# Swap by swap: a nanobody against a HicA family toxin

The target is a bacterial addiction module toxin of the HicA family.

Target sequence: MPLKPLPFREVKRKLEAAGFEEVSQKGSHVKFAKIIDEGIRTAIVPNKREISIGTLGSILRQAGISIEEFEIL

Starting nanobody, numbered sequentially along the chain: EVQLVESGGGLVQAGGSLRLSCAASGFDFDDYFFGWYRQAPGKQRVVVASIFSDGSSLYSNSVKGRFTISRDNAKNTVYLQMNSLKPEDTAVYYCAKHDDDDGVIINASDMYWGQGTQVTVSS

Backbone model:
């Protein structure tokens, strides 16, 4: 399934389902973090009504989540 | 030169508590990420708890609610308060510092490490 734009609320829910937690916020940007075997992954998510496909792609790369995994979260 | 010196380890019965300390010197303490890692025998070193430069913290699921990371900038010291200890918490505990917490992955290979302190939890 291709990515589609999503609101912050949904991206947060999916990241939390994947084991990330919100650790801080600076302005409109929210840092999520998760412990992994290699260390710690962080992902920065803009708090916007609509997060573009391009931005979602960047978030997923940061988070180490495949499109397939993200869809089922 | 960067120095991290862990202390506070020891032998404790299950359900007990320990407080680990990491005394830091050789750099401006306030600006850096710190973490506590542990290595059980035959296992790789894994993250236990971390504290980012902005003061926010992150815990592994196995220690959430039991361990608390904190920092005292006046004493250049990072702490790990360990409560409700279990035999599976037995490990060498390492304090670690990273020069930069802006990265997507804060890799163990990029850290400065202390020498470690042994924690042994008997059943």
């Amino acid at each position: 399934m291709p990515l589609k734009p999503l609101p912050f609320r949904e991206v947060k829910r999916k990241l939390e389902a994947a084991g990330f937690e919100e650790v801080s916020q600076k302005g409109s940007h929210v840092k999520f973090a998760k412990i992994i075997d290699e260390g710690i992954r962080t992902a920065i998510v803009p708090n916007k009504r609509e997060i573009s496909i391009g931005t979602l792609g960047s978030i997923l790369r940061q988070a180490g989540i495949s499109i397939e995994e993200f869809e089922i979260l | 030169e960067v120095q991290l010196v862990e202390s506070g380890g020891g032998l404790v019965q299950a359900g007990g508590s320990l407080r680990l300390s990491c005394a830091a010197s050789g750099f401006d303490f306030d600006d850096y990420f710190f973490g506590w890692y542990r290595q059980a025998p035959g296992k790789q070193r894994v993250v236990v708890a971390s504290i980012f430069s902005d003061g926010s913290s992150l815990y592994s699921n196995s220690v959430k609610g039991r361990f608390t990371i904190s920092r005292d900038n006046a004493k250049n010291t990072v702490y790990l308060q360990m409560n409700s200890l279990k035999p599976e918490d037995t490990a060498v505990y390492y304090c670690a510092k990273h020069d930069d917490d802006d990265g997507v992955i804060i890799n163990a290979s990029d850290m400065y490490w202390g020498q470690g302190t042994q924690v042994t939890v008997s059943s």

All structures and binding changes here are computed predictions, and none has been checked by measurement.

## The binder's CDR3 and CDR2 loops

Trial 1. With valine in place of Ile105 in CDR3, predicted binding stays about level. The swap trims one carbon from a branched hydrophobic side chain. Neither version can be placed reliably on the target, so there are no contacts to compare, and the starting design remains the current lead.

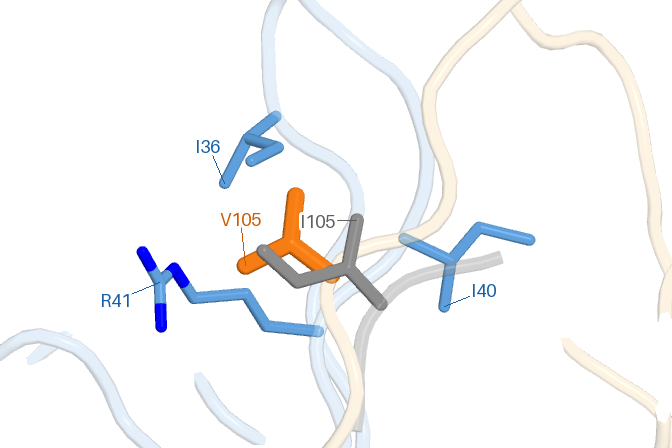
Valine (orange) in place of Ile105 (gray), with target residues Ile36, Ile40 and Arg41 in blue. In every panel, a dashed line is a polar contact in that particular model; the description keeps to bonds found in a majority of the models.

Trial 2. Next come phenylalanine in place of Ile106 and asparagine in place of Ala108; modelled binding holds steady. CDR3 gains an aromatic ring and a polar amide, but its position on the target stays uncertain. Neither swap is kept.

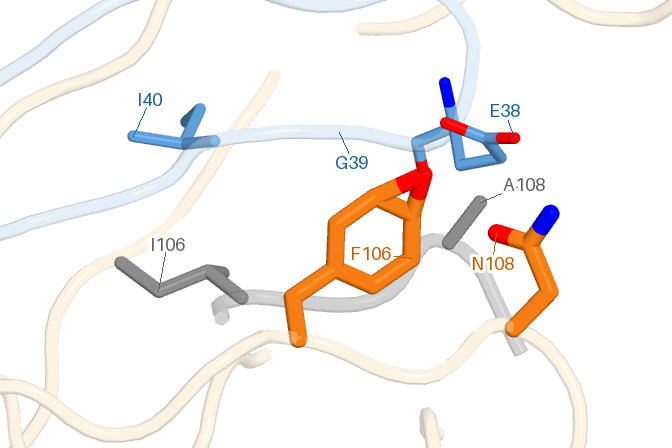
Phenylalanine in place of Ile106 and asparagine in place of Ala108, with target Glu38, Gly39 and Ile40.

Trial 3. Glutamine in place of Phe52, in CDR2, is predicted to disfavor binding. Giving up a broad hydrophobic ring for a flexible amide may cost packing surface, though there is no dependable pose to check that against.

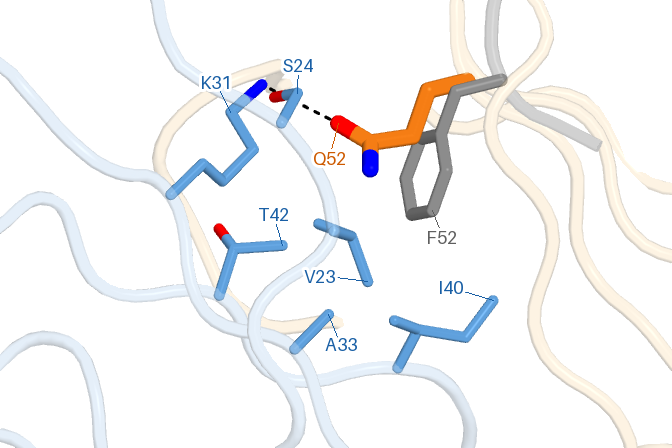
Glutamine in place of Phe52, with target residues including Val23, Ala33 and Thr42.

Trial 4. The variant with proline in place of Val104 is expected to engage the target about as strongly as the current lead. Proline restricts the CDR3 backbone and removes its amide hydrogen at this position, but no clear binding mode emerges. Valine stays.

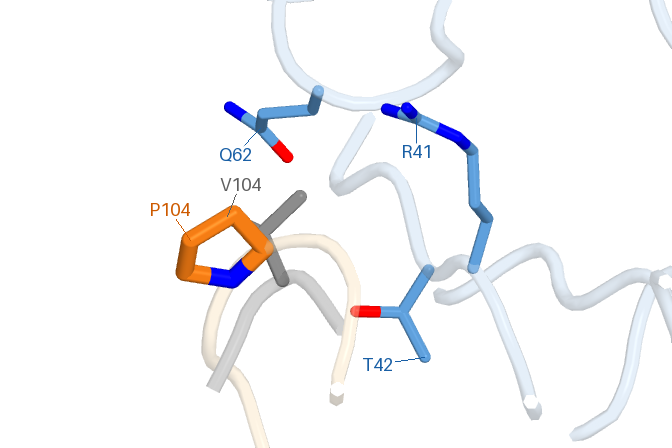
Proline in place of Val104, with target Arg41, Thr42 and Gln62.

Trial 5. With glutamine in place of Gly103, the computed complex shows essentially unchanged binding. A long polar side chain at this flexible point in CDR3 leaves the docking unresolved, and the swap is set aside.

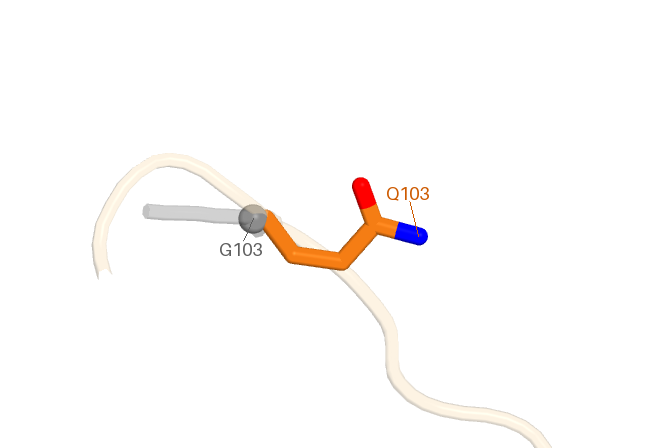
Glutamine in place of Gly103, with no target residue near enough to draw.

Trial 6. Aspartate in place of Ser56 makes the binder less sticky toward the target in the prediction. This CDR2 site may prefer a small neutral hydroxyl to a negative charge, although the pose is too uncertain to say why.

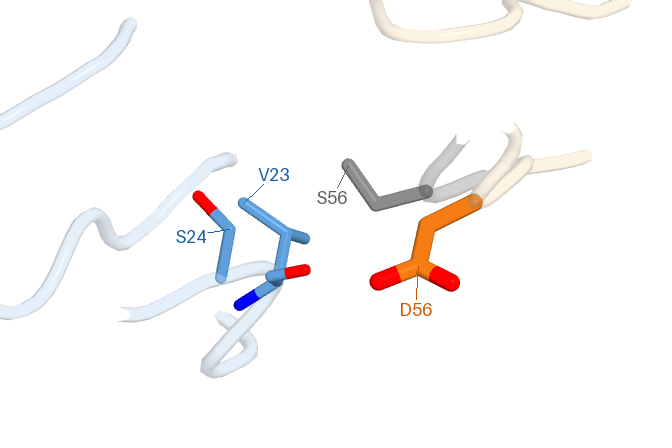
Aspartate in place of Ser56, with target Val23 and Ser24.

Trial 7. Given proline in place of Phe52, predicted binding drops. Again there are no trustworthy contacts. Like glutamine, proline removes the aromatic ring, and it may also strain the CDR2 backbone.

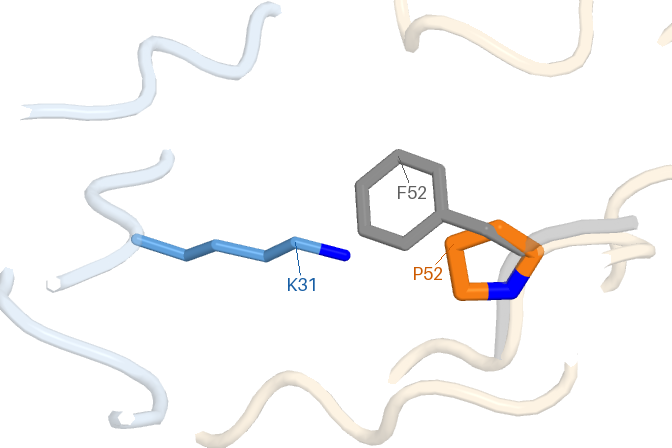
Proline in place of Phe52, with the old binder overlaid on the new pose and target Lys31 drawn.

Trial 8. Try histidine in place of Phe52, and modelled binding falls. Histidine is aromatic, but smaller and more polar. The docking remains unsettled, yet the three substitutions together suggest that this position needs hydrophobic bulk. The starting design is still the current lead.

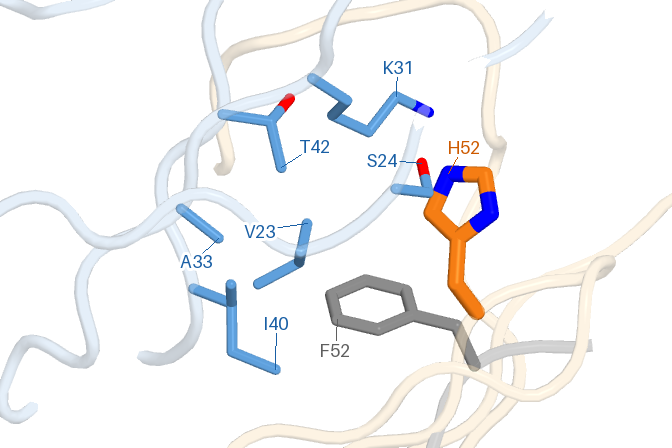
Histidine in place of Phe52, with target residues including Val23, Ala33 and Thr42.

## CDR2 and the target surface around Ser24

Trial 9. Glycine in place of Ser50, at the base of CDR2, is predicted to favor binding by a large margin. The binder now has a credible pose, although Gly50 makes no consistent contact with the target, so direct contacts don't explain the gain. Removing the side chain may give neighboring residues room to settle. This becomes the current lead.

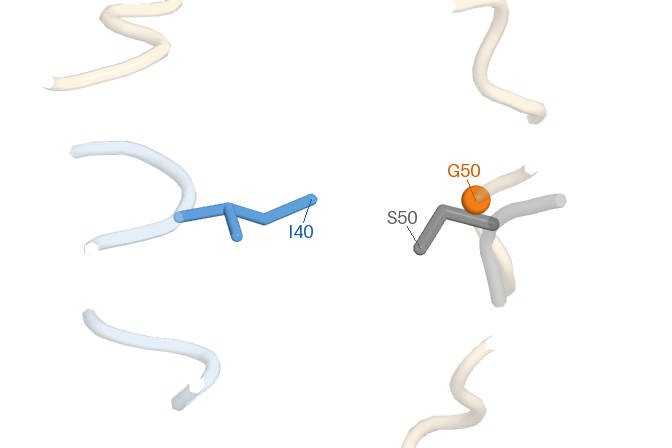
Glycine in place of Ser50, with target Ile40.

Trial 10. The variant with tyrosine in place of Asp54 is expected to bind less strongly than the current lead. In CDR2, Asp54 hydrogen-bonds to target Ser24 and forms a salt bridge with target Lys31, whereas tyrosine only rests against Ser24.

Elsewhere, binder Phe52 gains packing against target Val23, binder Ser56 bonds to that valine's backbone, and binder Asp102 pairs with target Lys31. These gains apparently cannot offset trading a short polar side chain for a bulky ring, and the swap is dropped.

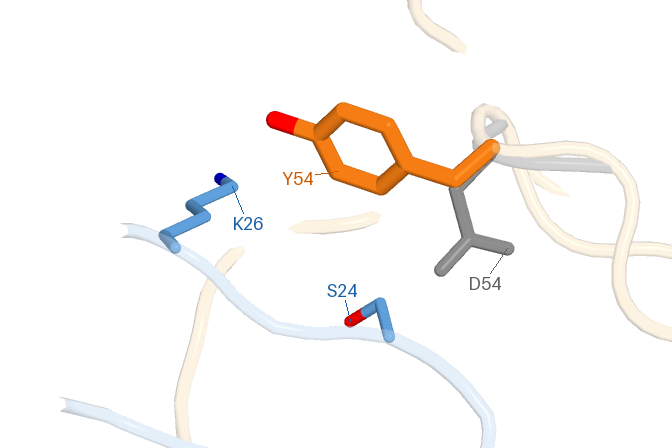
Tyrosine in place of Asp54, with the old binder overlaid on the new pose and target Ser24 and Lys26 drawn.

## CDR3 along the target from Glu38 to Ile44

Trial 11. With aspartate in place of Asn107, the computed complex shows impaired binding. Both residues merely graze Glu38 in a target loop. Since the contact hardly changes, repulsion between the two carboxylates is a plausible cause. Asn107 stays.

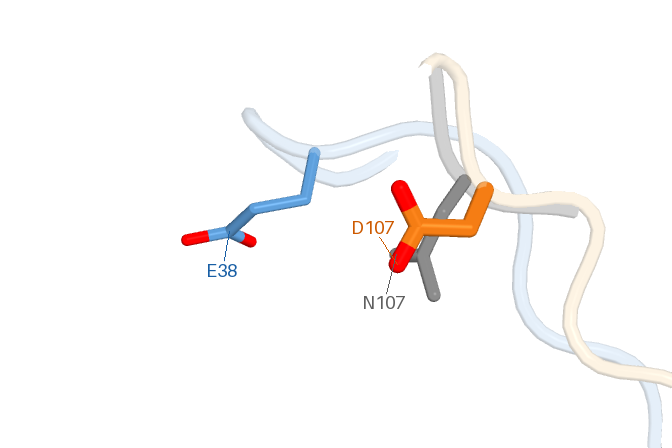
Aspartate in place of Asn107, with target Glu38.

Trial 12. Glycine in place of Ile105 is predicted to leave the binder less sticky. Isoleucine lies against target Arg41, whose long side chain offers hydrocarbon surface, while glycine only brushes target Gln62. Binder Asp102 also loses its packing with target Ile44, and binder Ala108 its backbone hydrogen bond with target Glu38. A branched side chain probably both packs and steadies the loop, consistent with valine being tolerated earlier. Ile105 is retained.

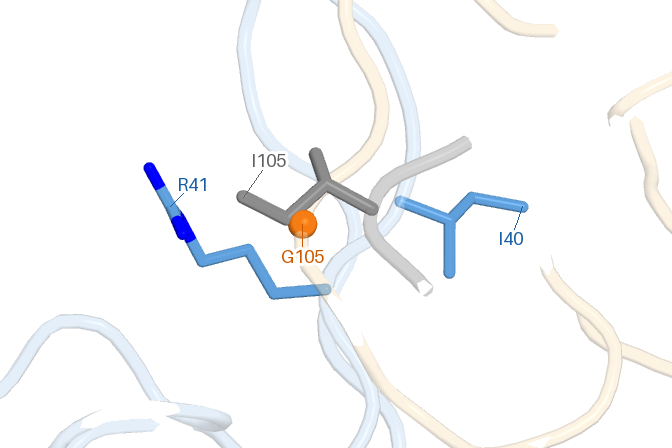
Glycine in place of Ile105, with target Ile40 and Arg41.

Trial 13. Given proline in place of Val104 and threonine in place of Asn107, predicted binding drops. The backbone of Val104 hydrogen-bonds to target Thr42; proline makes a backbone-to-backbone bond there and adds packing against target Gln62. Threonine, like asparagine, scarcely reaches target Glu38, and binder Asp102 loses its packing with target Ile44.

Proline alone is neutral in trial 4, but that design lacks Gly50 and a settled pose, so the blame can't be assigned here. Neither swap is kept.

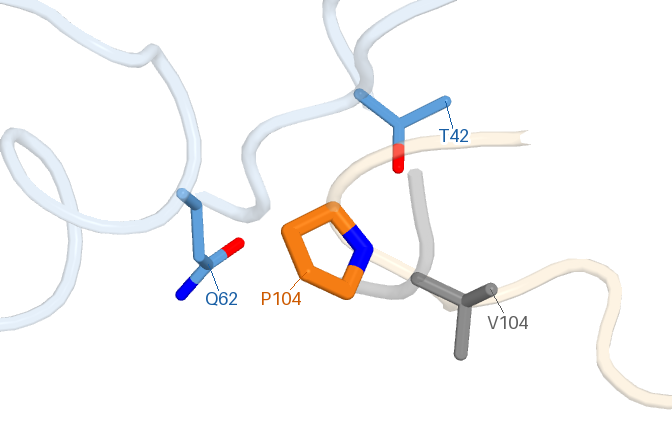
Proline in place of Val104, with target Thr42 and Gln62.

Trial 14. Try alanine in place of Gly103, and modelled binding holds about steady. Glycine skims target Thr42, Ile44 and Gln62, while alanine's backbone hydrogen-bonds to Thr42. Binder Val104 gains a backbone-to-backbone bond with target Thr42 and packing against target Gln62, and binder Asp102 forms a salt bridge with target Lys31.

In exchange, binder Phe52 and Asp102 lose their packing with target Ala33 and Ile44, respectively. The gains and losses seem to cancel, and the current lead stands.

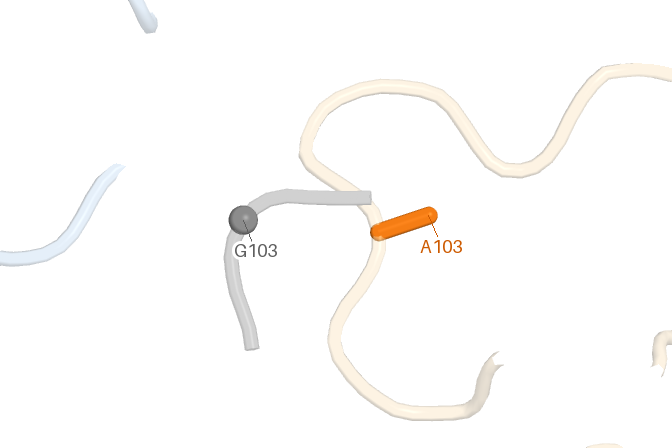
Alanine in place of Gly103, with the old binder overlaid on the new pose and no target residue near enough to draw.

Trial 15. Threonine in place of Gly103, together with tyrosine in place of Ile106, is predicted to favor binding. Where glycine makes only glancing contact, the backbone of Thr103 hydrogen-bonds to target Thr42. Tyr106 keeps isoleucine's backbone pairing with target Ile40 and adds packing against Ile40 and Thr42, whose side chains share one face of a strand. Binder Val104 gains the same contacts as in trial 14, and binder Phe52 and Asp102 lose the same ones.

Because alanine produces much of this rearrangement without a benefit, the tyrosine ring is a tempting explanation. However, neither swap is tested alone, so the credit belongs to the pair. Both enter the current lead.

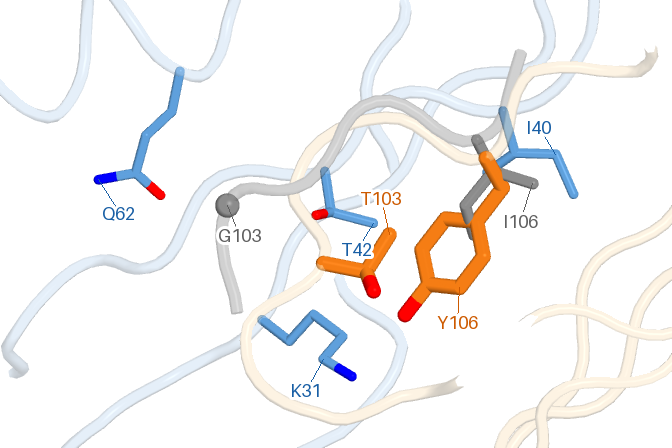
Threonine in place of Gly103 and tyrosine in place of Ile106, with target Lys31, Ile40, Thr42 and Gln62.

## CDR2 beside the target's Val23 strand

Trial 16. The variant with serine in place of Asp54 is expected to engage the target more strongly than the current lead. In that lead, Asp54 hydrogen-bonds to target Ser24 but shows no salt bridge. Serine nestles against Ser24 and bonds to the backbone of target Val23, as binder Ser56 now does too. Binder Phe52 shifts its packing from target Thr42 to Val23 and Ala33, while binder Lys64 loses a salt bridge with target Glu21.

Tyrosine at position 54 also brings Phe52 and Ser56 into contact with Val23, so those contacts alone don't account for the gain. The likelier difference is serine's short hydroxyl side chain, which can bond to the strand's backbone without crowding it. The swap is kept.

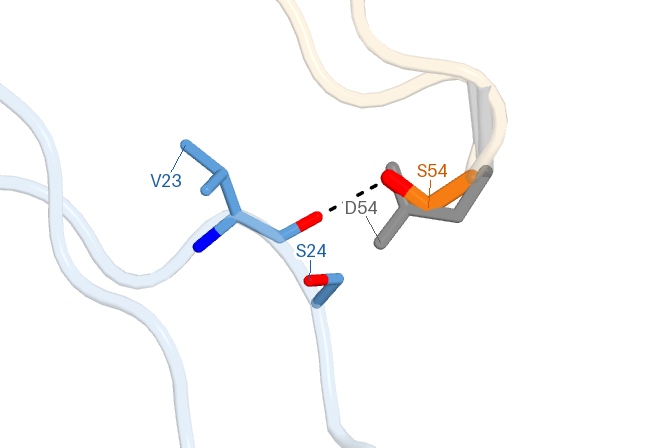
Serine in place of Asp54, with the old binder overlaid on the new pose and target Val23 and Ser24 drawn.

## The whole interface

The best design overall carries Gly50, Ser54, Thr103 and Tyr106. It is predicted to bind far better than the start, with moderate confidence in the modelled interface.

Final sequence: EVQLVESGGGLVQAGGSLRLSCAASGFDFDDYFFGWYRQAPGKQRVVVAGIFSSGSSLYSNSVKGRFTISRDNAKNTVYLQMNSLKPEDTAVYYCAKHDDDDTVIYNASDMYWGQGTQVTVSS

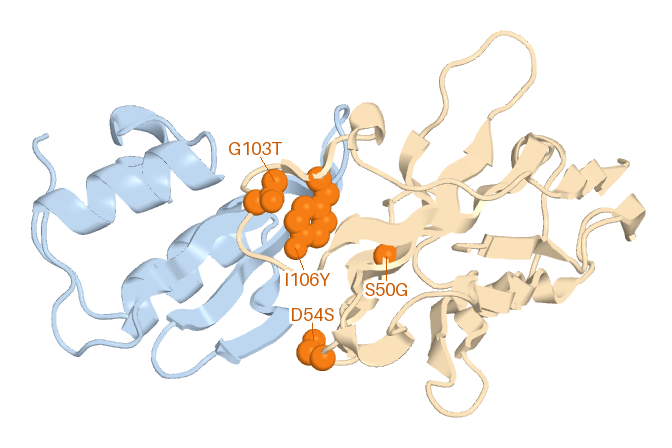
The final complex, with the target pale blue, the binder pale orange and the side chains that differ from the start as orange spheres.

The predictions favor a CDR3 that runs along the target strand from Ile40 to Ile44. The backbones of binder Thr103 and Val104 bond to target Thr42, and that of binder Tyr106 to target Ile40. Alongside these bonds, they favor the Thr103 and Tyr106 pair and a branched hydrophobic residue at binder position 105, against target Ile36 and Arg41. Target Lys31 is met by a salt bridge from binder Asp100 and hydrogen bonds from binder Tyr106 and the Asp101 backbone.

In CDR2, they favor glycine at 50, a hydrophobic ring at 52, and small hydroxyl side chains at 54 and 56 for the backbone of target Val23. Binder Phe33, Val47 and Leu58 add hydrophobic packing around target Ile40, though no trial varies them. The predictions argue against polar residues or proline at binder position 52, a bulky ring at 54, negative charge at 56 or 107, and removing the side chain at 105.